# Designing a nanobody against a Parcubacteria methyltransferase domain

Target, a methyltransferase domain family sequence from the Parcubacteria group: MTNFTYEIKDLEAMSKANNYHNWVFDELKNFLGEKVAEIGAGNGNFSAFLLQSPNIKKLISVEPDKDICILYQQNISDSRAEIVNGFLGDIKDNYSNSFNSITYVNVLEHVADDKKELSYVYDCLKDEGRICIFVPALPFLYSEHDKSIGHFRRYTKKRLRKLLEESGFVVEKIKYFDIVGIFTWFMVYKILKMKPKPGNVSFYDKLIIPILRTIEQFIPLPVGKSLIAIGKKFNK

Starting nanobody, numbered sequentially along its chain: QVQLVESGGGLVQAEGSLRLSCLVSGDIGSAPVTGWYRQAPGKQREFVARILDETNISYADSVRGRFTISKDNSKKTLYLQMGSLQPEDTAVYYCRLVTTRVYWGQGTQVTVSS

The predicted pose of the binder on its target:
């Protein structure tokens, strides 16, 4: 059996994006149920935000890298949380019809066969369960940075909607996220071919994201650096 | 920027011993998970040993009891003491360090002759 192990090059930079992650969490929080699977949990940075939900009674975090799972266990002490070493496909037979929600935050773009992955999600969700997705958008933004961190693609709304619908989900929500990030990503990563640094990420997170989040709550945006999608599994 | 440099590899007869070292340079930040992996010719890279601290050490089944991982934080060095070496232990051995980033060394060749 061939095991896939992936590496996340920018874990340090991502750990400094506290306001950005709260924004992502707030977009997802009303779609989370009591038993949640977090796919691609990493060292638990986003897990900590999910665990802010009092509605979650059990969080199963899934991470294919055993060394990173050890960091997760150091970072996450909440008794509701459990880390499982593997991919969803490896453990799906133990979790048939089990979860109220399954999250893919910055994960699905790393999956070569995203349609097959969503078939596993469908089988693991309870009736009326939800998949919650956050992914990079706008394929023209695809850069050396994306390739270097193992992204296969950036998504369009059309592609993501089709993927969900063909996998048996009804799309409850699909929207762009972070319009200012289009410019930043384009200039920094595609034109200048720079890599994120913790200071640059911290500055953007502390200064720009709170303003942008406030604006984006009031004005629906026609484009954004990322996409959020919620798919629901209906009974029958 | 963190760099990992392995040393201590070489040719050794079966039942012999080697000690691998991995010198870590640069700013590590928080407490890392460190370990050793190996890749035999024609095979995938596989886990050998990992250490977080003296109470959190893991070994692959194939090396348990023969290999000992340790680290010296004052010297910024990770060690792998390899004993009772067999020809199937022949591989390139890689040092790995996981913090907020994943780092690999360039590897050191270990060859065990029969």
């Amino acid at each position: 059996m061939t095991n896939f192990t992936y590496e996340i090059k920018d874990l340090e930079a991502m750990s400094k994006a506290n306001n950005y992650h709260n924004w992502v969490f707030d977009e997802l929080k009303n779609f989370l149920g009591e038993k949640v699977a977090e796919i691609g949990a990493g060292n638990g940075n986003f897990s900590a935000f999910l665990l802010q939900s009092p509605n979650i009674k059990k969080l199963i975090s899934v991470e294919p890298d055993k060394d990173i799972c050890i960091l997760y266990q150091q970072n996450i002490s909440d008794s509701r949380a459990e880390i499982v070493n593997g991919f969803l496909g490896d453990i799906k037979d133990n979790y048939s019809n089990s979860f109220n929600s399954i999250t893919y935050v910055n994960v699905l773009e790393h999956v070569a066969d995203d349609k097959k992955e969503l078939s596993y999600v469908y089988d693991c969700l309870k009736d009326e369960g939800r998949i919650c997705i956050f992914v990079p958008a706008l394929p023209f933004l695809y850069s050396e940075h994306d390739k270097s961190i193992g992204h296969f693609r950036r998504y369009t709304k059309k592609r993501l909607r089709k993927l969900l619908e063909e996998s048996g989900f009804v799309v409850e929500k699909i929207k762009y996220f972070d319009i200012v990030g289009i410019f930043t990503w384009f200039m920094v990563y595609k034109i200048l071919k720079m890599k994120p640094k913790p200071g640059n990420v911290s500055f953007y997170d502390k200064l720009i994201i709170p303003i942008l989040r406030t604006i984006e709550q009031f004005i629906p945006l026609p484009v954004g650096k990322s996409l959020i999608a919620i798919g629901k599994k209906f009974n029958k | 920027q963190v760099q990992l440099v392995e040393s201590g590899g070489g040719l050794v007869q079966a039942e012999g011993s080697l000690r691998l070292s991995c010198l870590v340079s640069g700013d590590i930040g928080s407490a890392p998970v460190t370990g050793w992996y190996r890749q035999a010719p024609g095979k995938q890279r596989e886990f050998v040993a990992r250490i977080l601290d003296e109470t959190n050490i893991s070994y692959a089944d194939s090396v348990r009891g023969r290999f000992t991982i340790s680290k010296d934080n004052s010297k910024k060095t990770l060690y792998l003491q390899m004993g009772s070496l067999q020809p199937e232990d022949t591989a390139v051995y890689y040092c790995r360090l996981v913090t907020t980033r994943v780092y690999w060394g360039q590897g050191t060749q270990v060859t065990v002759s029969s």

All structures here were predicted, and the binding outcomes were computed from them rather than measured.

1. The candidate with R50F, R96H and T100K showed a large loss of predicted affinity against the starting nanobody, which remained the baseline. Arg50 in the binder's CDR2 loop had formed a salt bridge with target Asp67, while in CDR3, Arg96 had paired with target Asp65 and Asp67, and Thr100 had rested against target Glu12. No reliable pose emerged, plausibly because the aspartates had lost their positively charged partners.

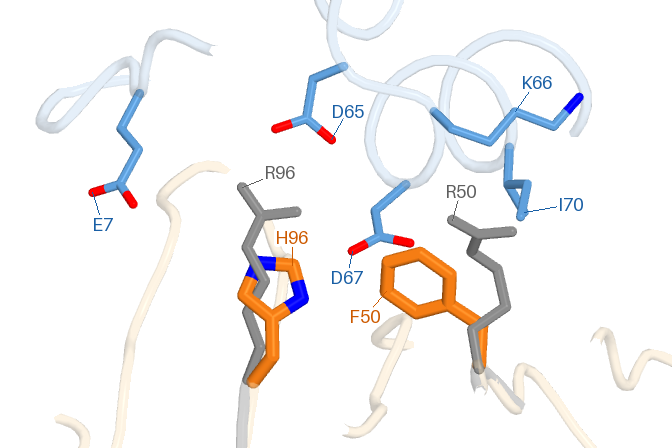
R50F and R96H overlaid on the baseline pose, with old side chains gray, new ones orange, and target residues including Asp65, Lys66 and Asp67 blue. Each close-up shows one of several predicted models, with close polar atoms joined by dashes; the text goes by what most predictions agree on, which may be fewer bonds.

2. Together, L52P, V98A and R101G left predicted affinity about unchanged, and the baseline stayed. The pose shifted, with Pro52 packing against target Ile70 whereas Leu52 had met Gln74. Ala98 only grazed target Asp67, Ile68 and Leu71, and Gly101 lacked the arginine's hydrogen bond to the target's Lys9 backbone. Either the lost contacts mattered little or the new pose compensated for them.

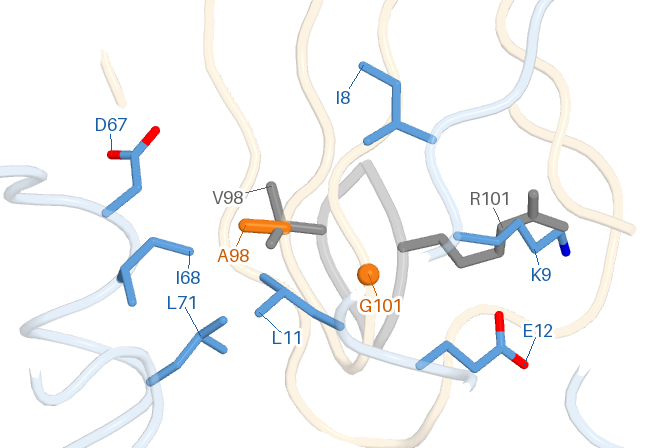
V98A and R101G, shown with target Lys9, Asp67, Ile68 and Leu71.

3. With R96N, V98F and T99N, the complex was predicted to form far less readily, and the binder could not be placed with confidence. Neutral asparagine could not reproduce Arg96's salt bridges. Phenylalanine may also have been too bulky where Val98 had fitted against target Asp67 and Leu71. Thr99 had only brushed that leucine.

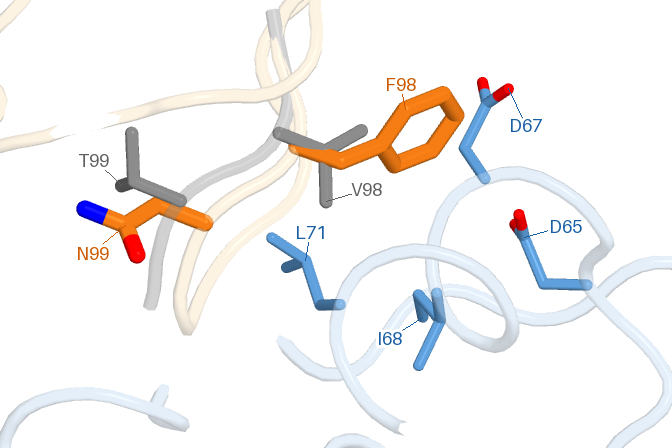
V98F and T99N overlaid on the baseline pose near target Asp67, Ile68 and Leu71.

4. The binder bearing R50S, T100L and V102I fell far short of the baseline in predicted binding and had no dependable pose. Short, uncharged serine was a poor substitute for Arg50, which had lain against target Lys66 while pairing with Asp67. That seemed the likeliest cause, although the mutations also replaced Thr100 beside target Glu12 and Val102, which had lightly touched target Ile8.

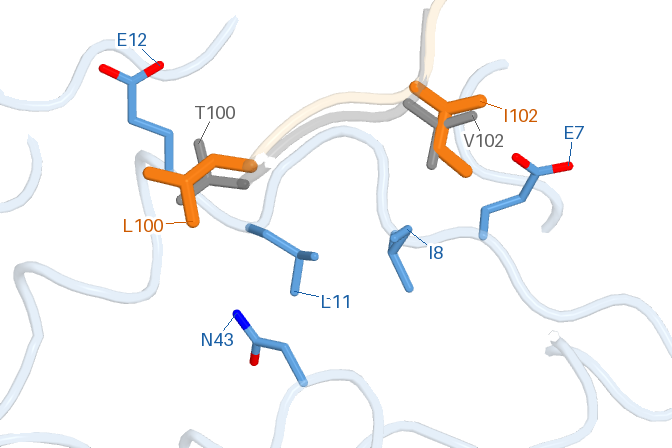
T100L and V102I, shown with target Ile8, Glu12 and Asn43.

5. If tested, the candidate with V98I, T99R and R101I was expected to finish far behind the baseline. It had no credible pose despite retaining both salt-bridging arginines. Larger side chains at binder positions 98 and 99 may have crowded the target helix around Leu71. Arg101, the partner of target Lys9, was also gone, but candidate 2 had tolerated its removal.

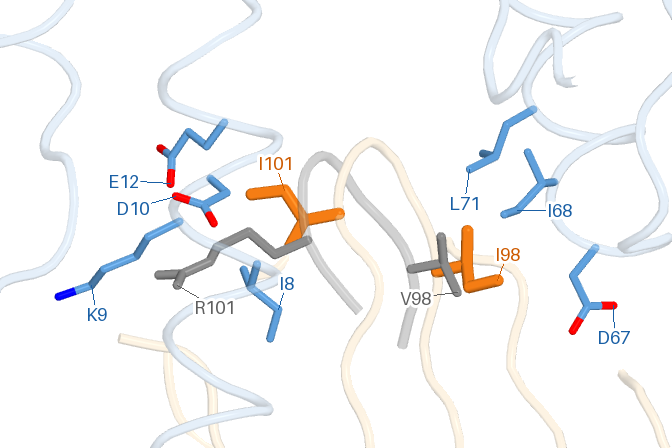
R101I and V98I, shown with target Lys9, Asp67 and Leu71.

6. The combination of R50Y, L52Y and V102F gave a large loss of predicted affinity and left the binding geometry unresolved. Tyrosine could not supply Arg50's charge to target Asp67, making this another setback involving that arginine. Aromatic rings also replaced Leu52 beside target Gln74 and Val102 near target Ile8, so added bulk may have contributed.

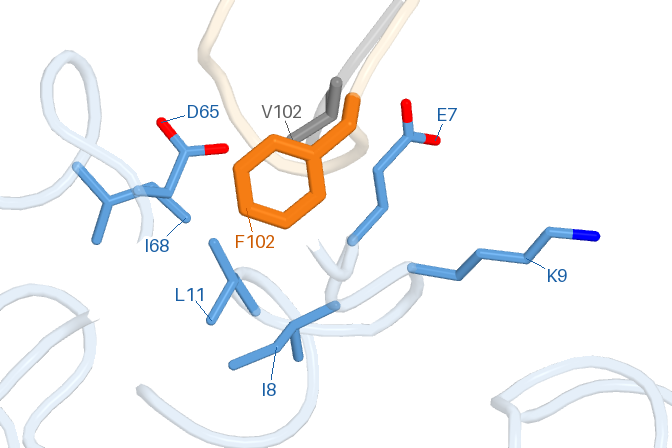
V102F overlaid on the baseline pose near target Glu7, Ile8, Asp65 and Ile68.

7. Introducing T100D, R101L and V102I raised predicted affinity, and this candidate became the baseline. In a shifted pose, Asp100 hydrogen-bonded to Asn43 in a target loop, replacing threonine's contact with Glu12. Leu101 packed against target Lys9 instead of bonding to its backbone, and Ile102 skimmed target Glu7, Asp65 and Ile68. A carboxylate readily accepts a hydrogen bond from asparagine, which offered a plausible explanation, though no mutation was tested alone.

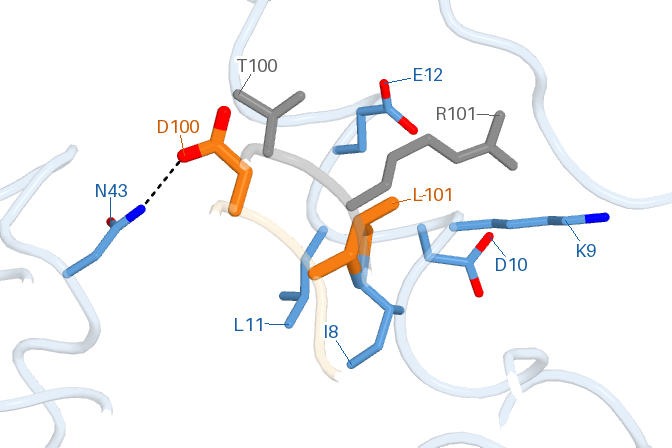
T100D and R101L, shown with target Lys9, Glu12 and Asn43.

8. After R96L, L101Y and Y103L, the complex was expected to form much less readily, and no trustworthy pose was found. Leucine at position 96 put a nonpolar group where arginine had balanced target Asp65 and Asp67, probably a costly exchange. The other mutations replaced Leu101, which had leaned on target Lys9, and Tyr103, which had no consistent target contact.

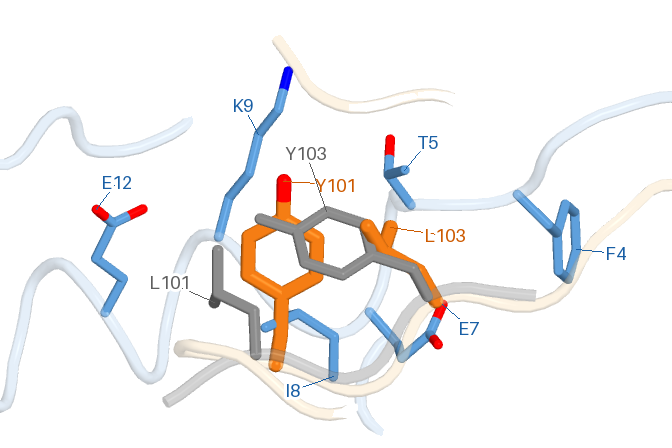
L101Y and Y103L overlaid on the baseline pose near target Glu7, Ile8 and Lys9.

9. The binder carrying L101F, I102M and Y103D greatly underperformed the baseline in the predictions, with no well-defined pose. Of the replaced residues, only Leu101 had made substantial contact, against target Lys9. The contacts did not explain so large a loss.

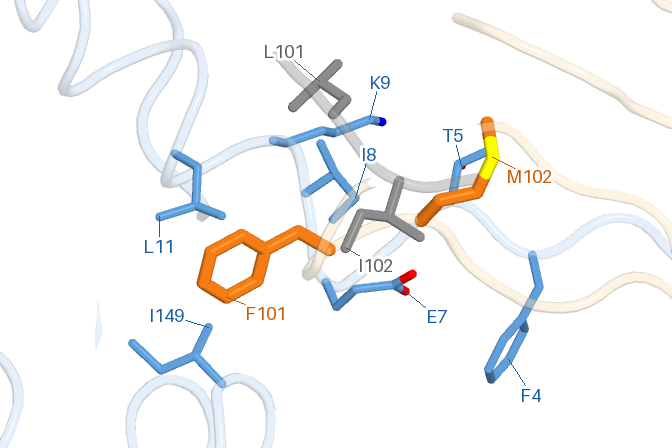
L101F and I102M overlaid on the baseline pose near target Glu7, Ile8 and Lys9.

10. A candidate with A31I, P32Y and S58G was predicted to come out ahead, and it became the baseline. In CDR1, Ala31 had scarcely reached target Leu71 and Gln74, whereas the larger Ile31 packed against Gln74. Tyr32 added a light touch on target Leu71, and binder position 58 had no regular contact before or after. Fuller coverage of the target helix may have accounted for the gain.

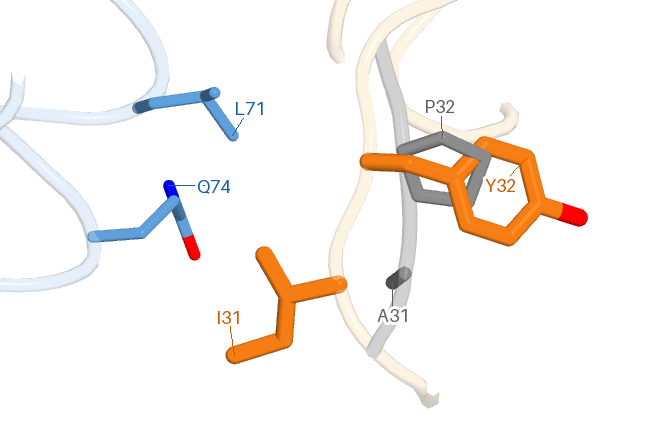
A31I and P32Y, shown with target Leu71 and Gln74.

11. The mutations V33I, N56I and L101S brought a gain in predicted affinity and were carried into the baseline. Ile33 kept valine's contacts with target Asp67, Ile70 and Leu71, perhaps filling that space better with its extra carbon. Ile56 grazed target Gln74 as well as Ile70. Ser101 gave up leucine's contacts, by then only faint ones with target Glu7, Asp10 and Glu12, and binder Leu52 stopped packing against target Ile70. No contact change clearly explained the gain.

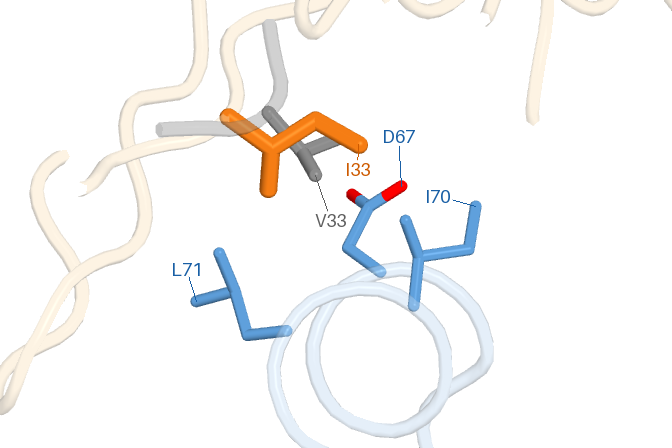
V33I, shown with target Asp67, Ile70 and Leu71.

12. Making I33V, D53T and E54P sharply lowered predicted affinity and left the binder's placement uncertain. Valine had packed against target Asp67, Ile70 and Leu71 in earlier baselines, so its return seemed an insufficient explanation. Binder Asp53 and Glu54 had made no lasting target contact, but replacing them, particularly with backbone-restricting proline, may have distorted CDR2.

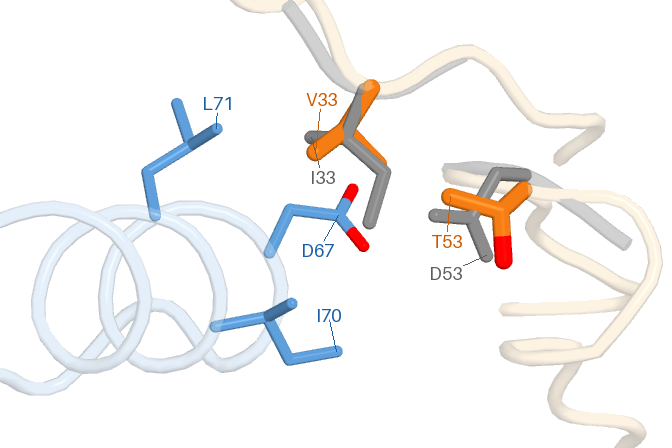
I33V and D53T overlaid on the baseline pose near target Asp67, Ile70 and Leu71.

13. With R50T, I56T and I102G, the modelled complex formed far less readily and had no reliable geometry. Ile56 had only brushed target Ile70 and Gln74, and Ile102 had just reached target Ile68. Arg50, however, had packed against target Lys66 and Asp67 and formed a salt bridge with the latter, so its replacement was again the main suspect.

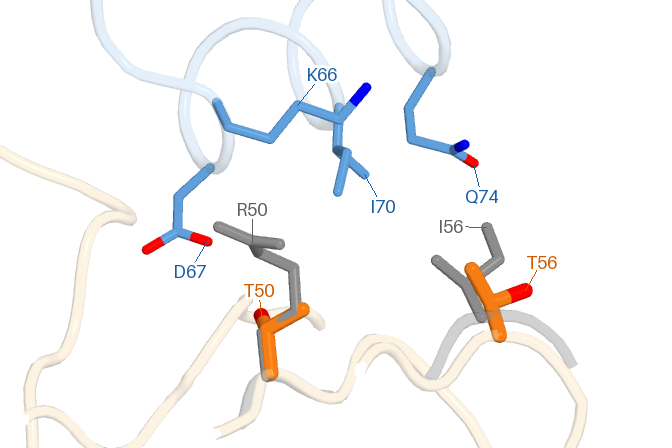
R50T and I56T overlaid on the baseline pose near target Lys66, Asp67, Ile70 and Gln74.

14. The binder bearing I33N, T99D and D100L was predicted to perform far worse than the baseline and lacked a convincing pose. Polar asparagine was probably a poor match for target Ile70 and Leu71, while leucine could not make Asp100's side-chain hydrogen bond to target Asn43. Asp99 also introduced a charge where threonine had lightly touched target Asn43 and Leu71. Any of these could have contributed.

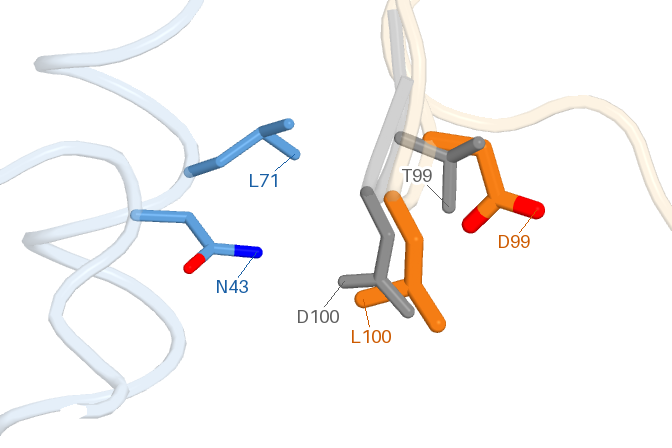
D100L and T99D overlaid on the baseline pose near target Asn43 and Leu71.

15. If tested, the candidate with T34L, T55S and V98A was expected to trail the baseline, which was kept. Val98 had packed against target Ile68 and Leu71, but alanine hardly reached them. Binder positions 34 and 55 had no consistent target contact in either design, and binder Ile102 gained packing against target Ile68. Thinner packing at position 98 may have mattered here, although candidate 2 had tolerated V98A alongside different mutations and in a shifted pose.

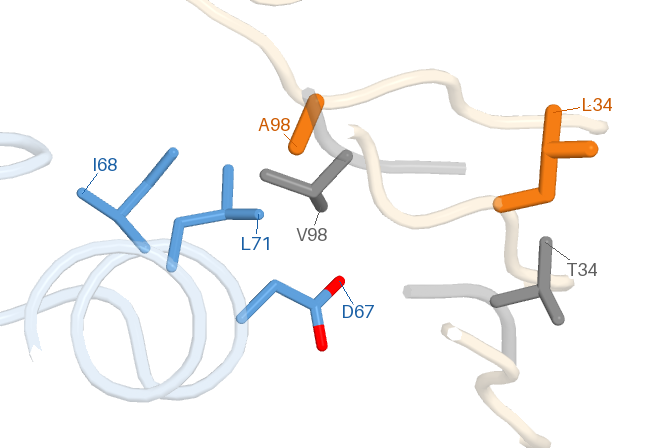
V98A and T34L, shown with target Asp67, Ile68 and Leu71.

The best design overall was candidate 11: QVQLVESGGGLVQAEGSLRLSCLVSGDIGSIYITGWYRQAPGKQREFVARILDETIIGYADSVRGRFTISKDNSKKTLYLQMGSLQPEDTAVYYCRLVTDSIYWGQGTQVTVSS

It differed from the start by A31I, P32Y, V33I, N56I, S58G, T100D, R101S and V102I. Its predicted binding was far better, and its interface was modelled with confidence.

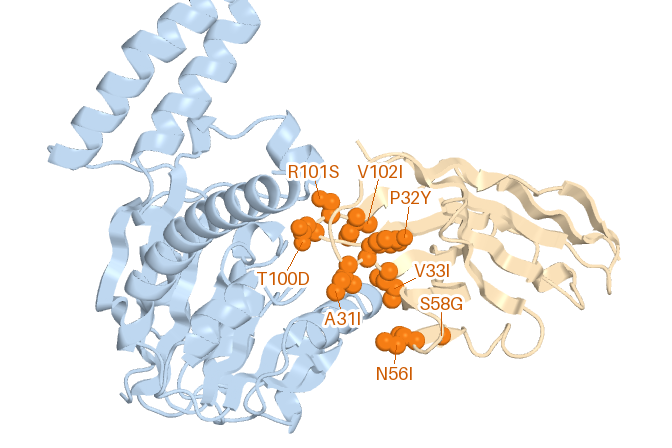
The final complex, with the target pale blue, the binder pale orange and side chains that differ from the start as orange spheres.

Against this target, the predictions favored binder arginines at positions 50 and 96, both pairing with target Asp67 and the latter also with Asp65. The binder's framework Tyr37 added a hydrogen bond to target Asp67. Around this charged center, they favored medium-sized aliphatic side chains along the target helix. In the final model, Ile33 met target Asp67, Ile70 and Leu71, Val98 met target Ile68 and Leu71, Ile31 had settled against target Leu71, and Leu52 lay against target Gln74. A hydrogen-bond acceptor, Asp100, reached target Asn43.

The predictions disfavored every candidate that replaced Arg50 or Arg96. They also disfavored combinations that made binder position 33 polar, enlarged Val98, put a charge at 99 or a proline at 54, or replaced Tyr103. Because mutations always came in groups, these were tentative cautions, and the best-supported preference was to keep both arginines facing the target's aspartates.